User: How can a nanobody grip a site that mixes greasy side chains with exposed backbone groups needing hydrogen-bond partners? The target is a DUF7793 domain-containing protein from Flavobacteriaceae.

Target: MGSFIENEFAEFWISDGILFFVYKPNTIVDFKAAEKIVADRLKLQDEKAFPVFCDTRGIKDVNKEARDYLAKQGSTLAIAVAFLVNFPLNEAIAQFYVKTNKPLVPTKVFTIKDEAMDFLKSFLY

Starting nanobody: EVQLVESGGGLVQAGGSLRLFCAASGFTFSDSGFAWLRQAPGKRREWVAYIAPDGRTHYADSVRDRFTISRDNAKNTVSLQMNSLKPEDTAIYFCAAYPPGGGGSRSSGGVNLHWGQGTQVTVSS

Folding the sequences together gives this model.
Amino acid sequence: MGSFIENEFAEFWISDGILFFVYKPNTIVDFKAAEKIVADRLKLQDEKAFPVFCDTRGIKDVNKEARDYLAKQGSTLAIAVAFLVNFPLNEAIAQFYVKTNKPLVPTKVFTIKDEAMDFLKSFLY
Amino acid sequence: EVQLVESGGGLVQAGGSLRLFCAASGFTFSDSGFAWLRQAPGKRREWVAYIAPDGRTHYADSVRDRFTISRDNAKNTVSLQMNSLKPEDTAIYFCAAYPPGGGGSRSSGGVNLHWGQGTQVTVSS
Repeated sequence: MGSFIENEFAEFWISDGILFFVYKPNTIVDFKAAEKIVADRLKLQDEKAFPVFCDTRGIKDVNKEARDYLAKQGSTLAIAVAFLVNFPLNEAIAQFYVKTNKPLVPTKVFTIKDEAMDFLKSFLY
Repeated sequence: EVQLVESGGGLVQAGGSLRLFCAASGFTFSDSGFAWLRQAPGKRREWVAYIAPDGRTHYADSVRDRFTISRDNAKNTVSLQMNSLKPEDTAIYFCAAYPPGGGGSRSSGGVNLHWGQGTQVTVSS
């Protein structure tokens, strides 16, 4: 049926074996938002794991409690994660945060969507 | 029934080498991706290396250029060659498999995750 879920913070859908996860514009991610985001992603996945494409360009802020939660629970049923960010400076900041939170699955940061997709497809073939 | 059995762990001195093996059964080996993960005492499990069904590989930064993941589709085994071992490589190492979830009628894709019981690697200084 429909492979799409939307909440206050993000849109989620599955296409060609990849889970897409796009933050809405000006989204502030606190602990409650992080819980809802993970819960809705997992509901869409229906106990199956996917490579995850995460478009973070809509995020305005993420507090420490949300980052800690996402570091532990955000890769549940993900086999790899690709983060899409806006600009080279944001890429460096994002890579620093990914390194310090020690992701549980292969995780990379991209500024170009096609490169993110190539990375994720390499986990399917 | 899916089974993953790790072997080859042991005690080795810093700077030494060790080769881990994962014997897999209960699914079509050649269709599955595989990963090695590790868990040090008191730490969260972290991914180490991944190999796709077509042989493409990915490595965590901490092991890049020291570890090599490989697969033998004829023997249904995955291996991890670990060189230049350091005390911080001490951990239980787990093999994980990512076989496709269903038969040819699957519309959304996705994979099922399976883990073995692990093999201990201890690197002494």

Model: It has to cover the nonpolar surface while replacing the hydrogen bonds that water supplied. Every structure and outcome here is a model's prediction, untested by experiment. Numbering is sequential along each chain, not an antibody scheme, and mutations are always in the binder.

User: What does Gly109Tyr do in the first trial?

Model: Gly109, in CDR3, grazes target Phe50. Predicted affinity decreases, and no reliable pose emerges. There may be too little room for a ring.

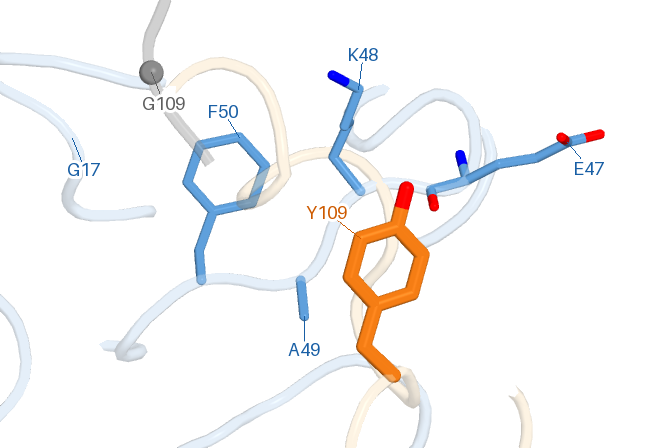
Gly109Tyr overlaid on the starting pose, old side chain gray and new orange, with target Gly17, Glu47, Lys48, Ala49 and Phe50 blue. Dashes in these pictures mark polar contacts in a single prediction; a bond that most other predictions lack is treated as absent in the text.

User: And Tyr98Asp?

Model: Tyr98, also in CDR3, rests against target Ile79. The variant underperforms in silico and cannot be placed with confidence. A short, charged side chain probably suits that hydrocarbon surface poorly.

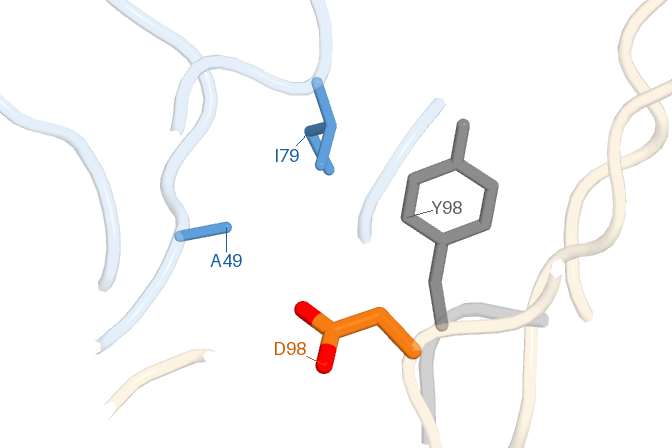
Tyr98Asp overlaid near target Ala49 and Ile79.

User: What about Arg56Gln+Ser105Arg?

Model: Arg56, in CDR2, lies against target Ser122, while Ser105, in CDR3, has no lasting partner. The pair is favored by the calculation and becomes the baseline, the design that further mutations build on. Gln56 keeps the contact and Arg105 finds no steady one, so the contacts do not explain the gain.

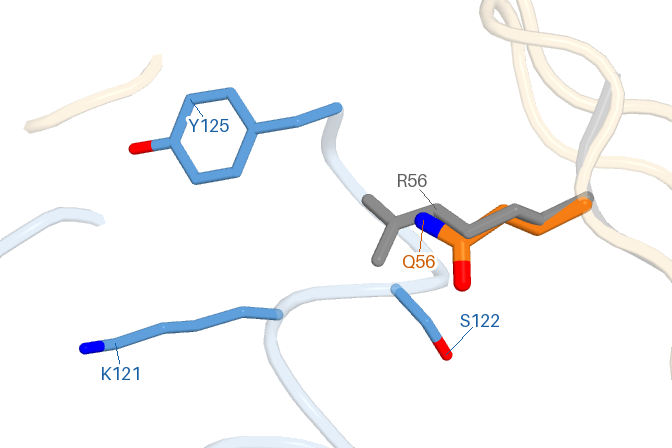
Arg56Gln with target Lys121, Ser122 and Tyr125.

User: How does His58Asn+Val111Pro fare?

Model: His58, in CDR2, presses on target Phe119 and Phe123 and hydrogen-bonds to Ser122. Val111, in CDR3, touches target Ala49 and pairs with it backbone to backbone. Predicted affinity decreases sharply, leaving no dependable pose. Asparagine lacks a ring and proline lacks a backbone NH, so either could be responsible.

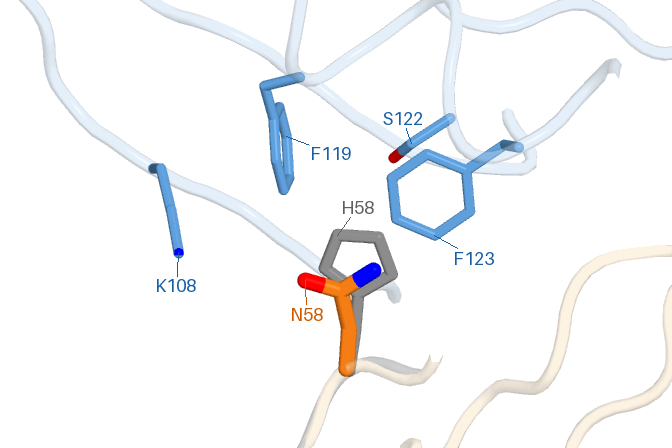
His58Asn overlaid near target Lys108, Phe119, Ser122 and Phe123.

User: And Pro53Asp+Gly102Gln+Ser107Thr?

Model: Pro53, in CDR2, leans on target Tyr125. In CDR3, Gly102 has no steady partner and Ser107 brushes target Gly17. By the model, this variant is far less likely to bind, and its placement is uncertain. Losing proline's fit against the aromatic ring is one possible cause.

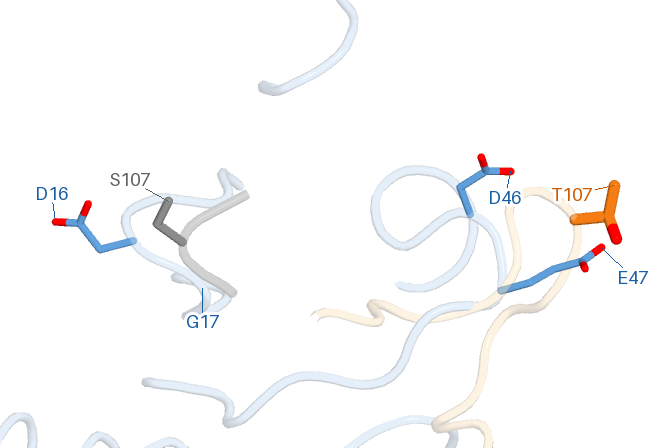
Ser107Thr overlaid near target Asp16, Gly17, Asp46 and Glu47.

User: What happens with Gln56Tyr?

Model: Gln56 sits against target Ser122. The mutation is disfavored by the calculation. The nanobody adopts a different pose in which Tyr56 only skims that serine, suggesting that a rigid ring fits less easily than a flexible chain.

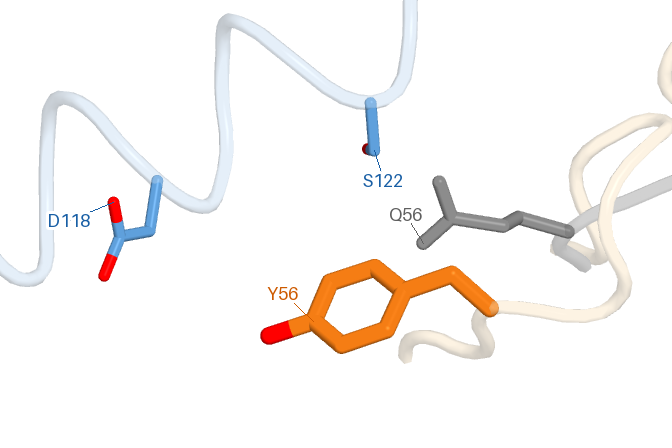
Gln56Tyr with target Asp118 and Ser122.

User: What about Tyr50Arg+Tyr98Arg+Ser107Arg?

Model: Tyr50, in CDR2, lies on target Phe123 and hydrogen-bonds to its backbone. Tyr98 covers target Ile79, and Ser107 grazes target Gly17. The combination underperforms badly in silico, with no trustworthy pose. Replacing two aromatics with arginines plausibly forces charge onto nonpolar surface.

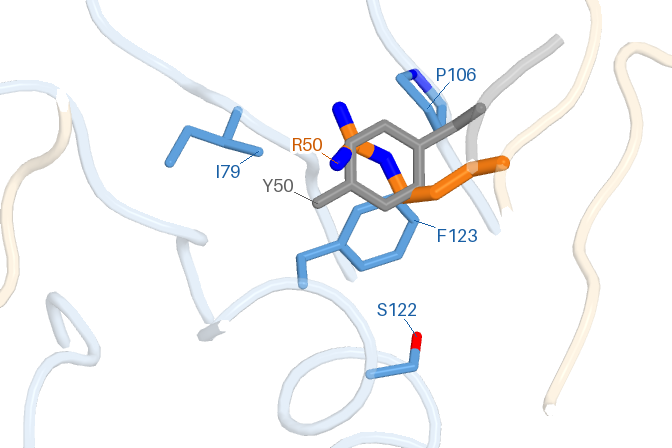
Tyr50Arg with target Ile79, Pro106, Ser122 and Phe123.

User: And His58Val alone?

Model: His58 spans target Phe119, Ser122 and Phe123. Predicted affinity decreases steeply, and the pose is unresolved. This trial isolates the position: valine probably cannot match the ring's reach, and its side chain cannot hydrogen-bond.

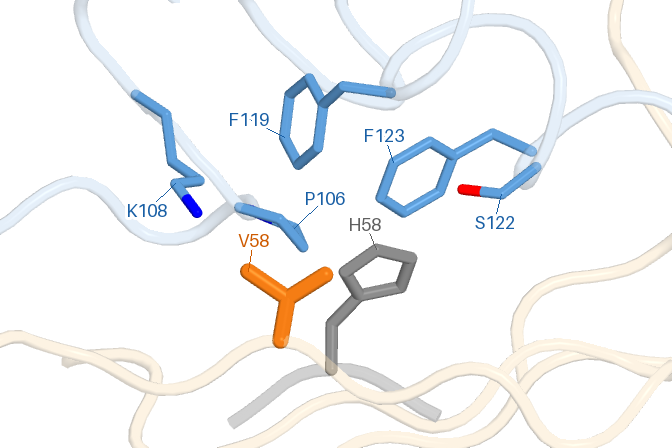
His58Val with target Pro106, Lys108, Phe119, Ser122 and Phe123.

User: What does Pro53Ile+His58Ile give?

Model: Pro53 meets target Tyr125, and His58 the target's two phenylalanines and serine. The pair is strongly disfavored by the calculation and has no clear placement. Hydrophobicity alone seems not to replace the shapes of these rings.

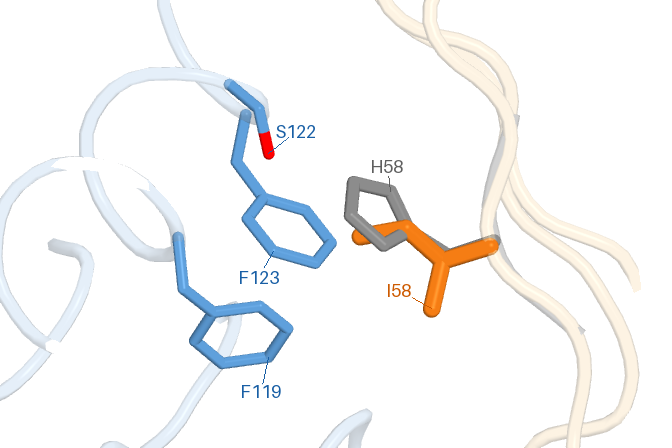
His58Ile overlaid near target Phe119, Ser122 and Phe123.

User: And His58Leu+Arg106His?

Model: His58 has those same partners, while Arg106, in CDR3, has no regular contact. This design is much less likely to bind, by the model, and yields no reliable pose. Leucine may share valine's shortcomings, though the second mutation could contribute.

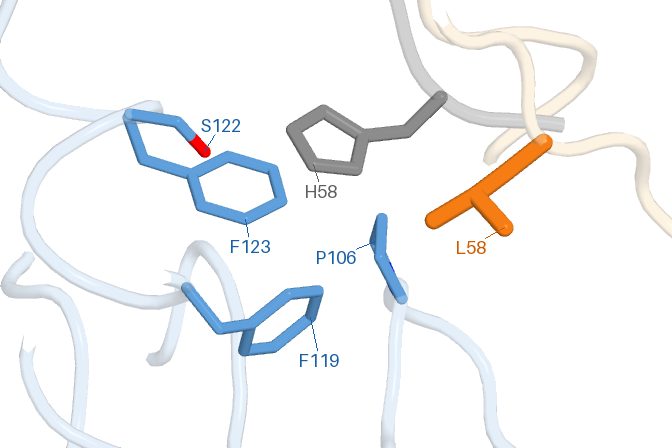
His58Leu with target Pro106, Phe119, Ser122 and Phe123.

User: How about Gly110Glu+Asn112Gln?

Model: In CDR3, Gly110 lightly touches target Lys48, Ala49 and Phe50, and Asn112 hydrogen-bonds to that lysine. Predicted affinity decreases greatly, and the new contacts cannot be assigned. Glutamate could in principle attract lysine, but longer side chains may crowd this close approach.

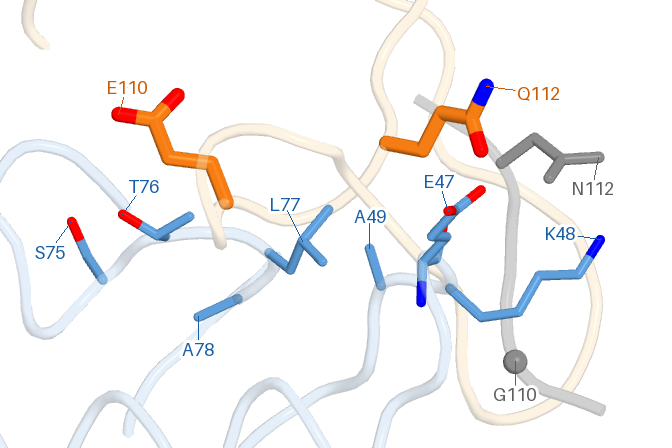
Gly110Glu+Asn112Gln overlaid near target residues including Glu47, Lys48, Ala49 and Leu77.

User: What does Pro53Val do by itself?

Model: Pro53 rests on target Tyr125. The variant underperforms heavily in silico, without a settled pose. Valine is similar in size and also nonpolar, so proline's ring shape or its restraint on the loop probably matters.

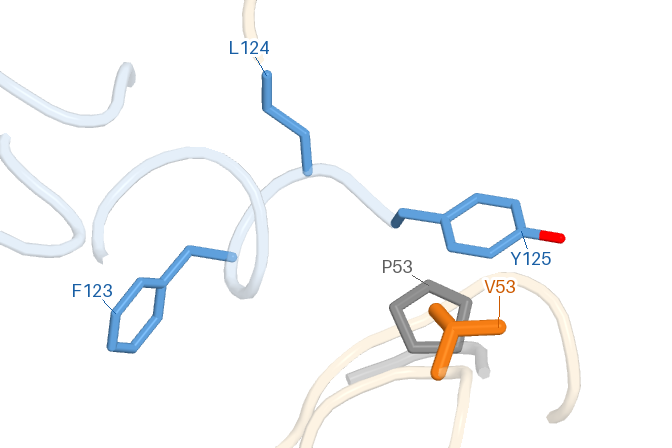
Pro53Val with target Phe123, Leu124 and Tyr125.

User: And Gly101Pro+Ser107Pro?

Model: These CDR3 residues brush target Lys48 and Gly17, respectively. The pair is less likely to bind, by the model. The pose shifts, with Pro101 grazing target Tyr125 and Pro107 grazing target Glu47 and Leu77.

Binder Glu46 gains a salt bridge to target Lys102. Binder Tyr50 reaches target Pro106 and moves its hydrogen bond from the backbone of target Phe123 to that of Ser122. However, binder Arg44 loses a hydrogen bond to the backbone of target Ala71, and binder Trp47 leaves target Leu104. Stiffening the loop this way may cost more than it returns.

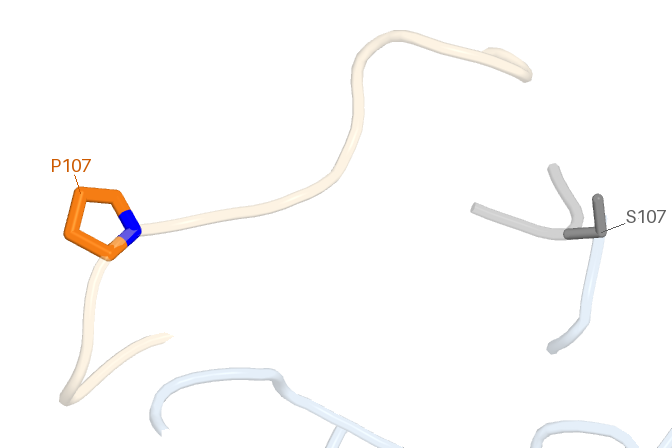
Ser107Pro, with the earlier binder overlaid on the new pose and no target residue close enough to draw.

User: What about His58Asn+Asn112Asp?

Model: His58 engages target Phe119, Ser122 and Phe123, and Asn112 bonds to target Lys48. The calculation strongly disfavors the pair and offers no firm pose. Any attraction between aspartate and lysine may be too small to offset the lost ring.

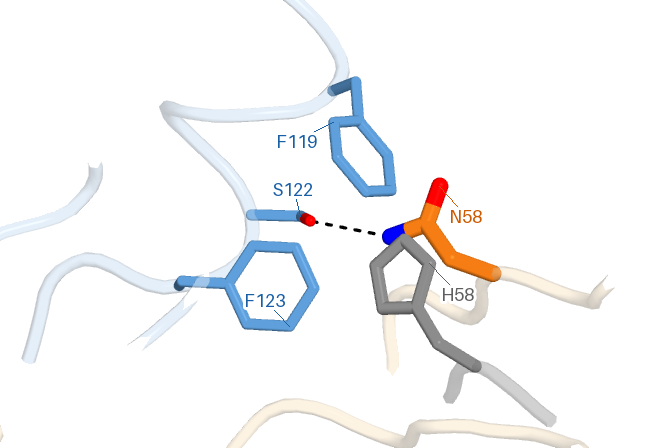
His58Asn with target Phe119, Ser122 and Phe123.

User: And Ala52Asn?

Model: Ala52, in CDR2, only just reaches target Ser122. Predicted affinity increases, making this the baseline. Asn52 hydrogen-bonds to the backbones of target Ser122 and Tyr125 and nestles against Ser122 and Phe123. Its amide likely satisfies backbone groups that a methyl cannot.

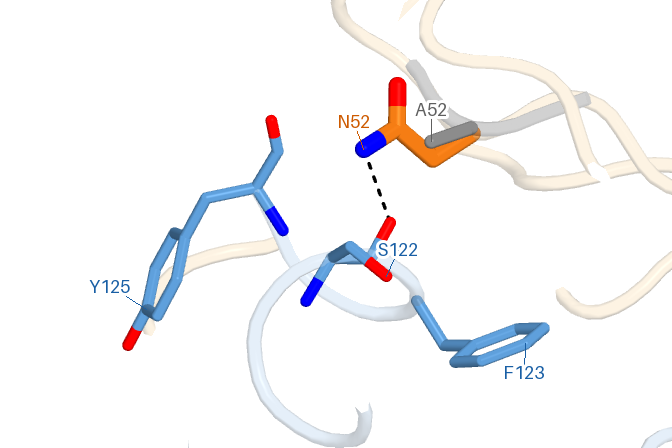
Ala52Asn with target Ser122, Phe123 and Tyr125.

User: How does Tyr50Leu+Gly109Trp+Leu113Trp fare?

Model: Tyr50 contacts and hydrogen-bonds to target Phe123, Gly109 skims target Lys48 and Phe50, and Leu113, in CDR3, lies on target Ala49 and Leu77. The variant underperforms by a wide margin in silico and cannot be reliably placed. Leucine lacks tyrosine's hydroxyl, and two tryptophans may overfill the interface.

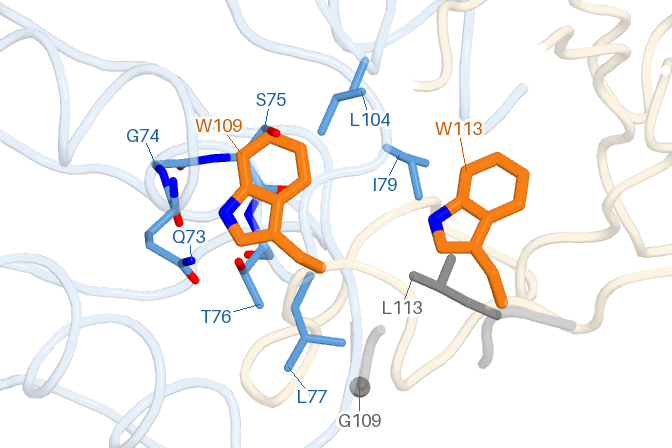
Gly109Trp+Leu113Trp overlaid near target residues including Leu77, Ile79 and Leu104.

User: And Asp54Gly+Gly101Pro+Val111Tyr?

Model: Asp54, in CDR2, leans on target Tyr125, and Gly101 brushes target Lys48. Val111 pairs with the backbone of target Ala49 and touches both Ala49 and Ile79. The combination outperforms the baseline in silico and replaces it.

Gly54 has no steady contact, Pro101 settles against target Lys48, and Tyr111 keeps the backbone bond while covering target Ile79 and Leu124. Elsewhere, binder Trp47 gains a backbone bond with target Pro103, binder Tyr50 reaches target Ile79, and binder Tyr98 takes over target Ala49 from binder Leu113. Fuller nonpolar coverage may explain the gain, but no mutation can be credited alone.

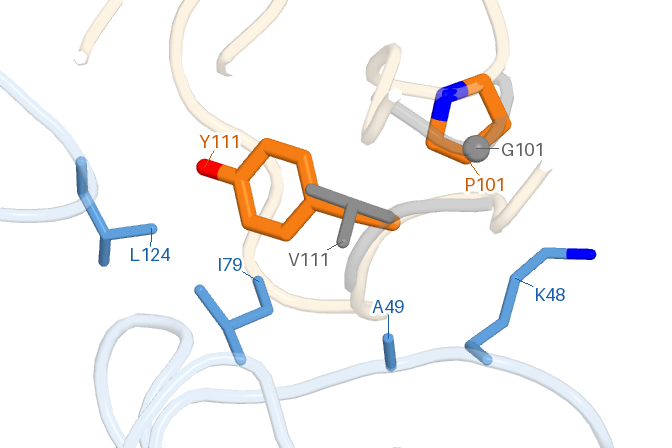
Val111Tyr+Gly101Pro with target Lys48, Ala49, Ile79 and Leu124.

User: Which design ranks highest overall?

Model: The one carrying Ala52Asn+Asp54Gly+Arg56Gln+Gly101Pro+Ser105Arg+Val111Tyr. By the model, it is far more likely to bind than the start, and its interface is predicted with confidence.

Final nanobody: EVQLVESGGGLVQAGGSLRLFCAASGFTFSDSGFAWLRQAPGKRREWVAYINPGGQTHYADSVRDRFTISRDNAKNTVSLQMNSLKPEDTAIYFCAAYPPPGGGRRSSGGYNLHWGQGTQVTVSS

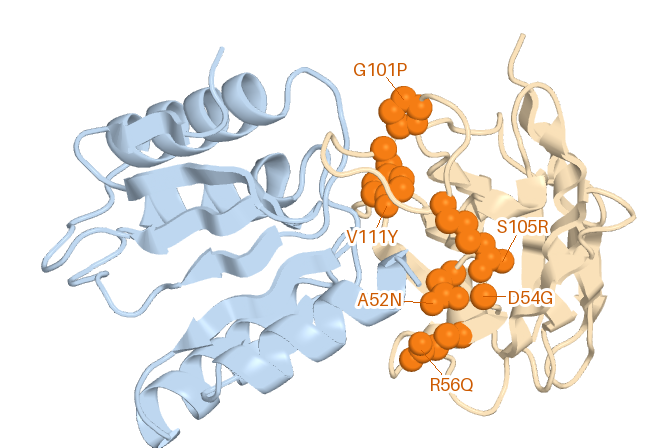
The final complex, target pale blue and binder pale orange, with side chains that differ from the start as orange spheres.

User: What does this target want from a binder?

Model: At the target's C-terminal end, the predictions favor close packing combined with hydrogen bonds. Binder His58 spans target Phe119, Ser122 and Phe123, binder Tyr50 and Asn52 bond to exposed backbone, and proline is preferred at binder position 53.

Around target Ala49, Ile79 and Leu124, they favor binder aromatics Tyr98 and Tyr111, with the backbone bond at 111 intact and binder Asn112 bonding to target Lys48. The framework also takes part, chiefly through binder Trp47 along target Pro103 to Pro106, although no trial varies it.

In the binder, the predictions argue against valine at 53 or 58, aspartate at 98, and tyrosine at 56 or 109. Other replacements for His58 or Tyr50, and longer side chains at 110 and 112, also look unfavorable, though that evidence comes only from combined mutations.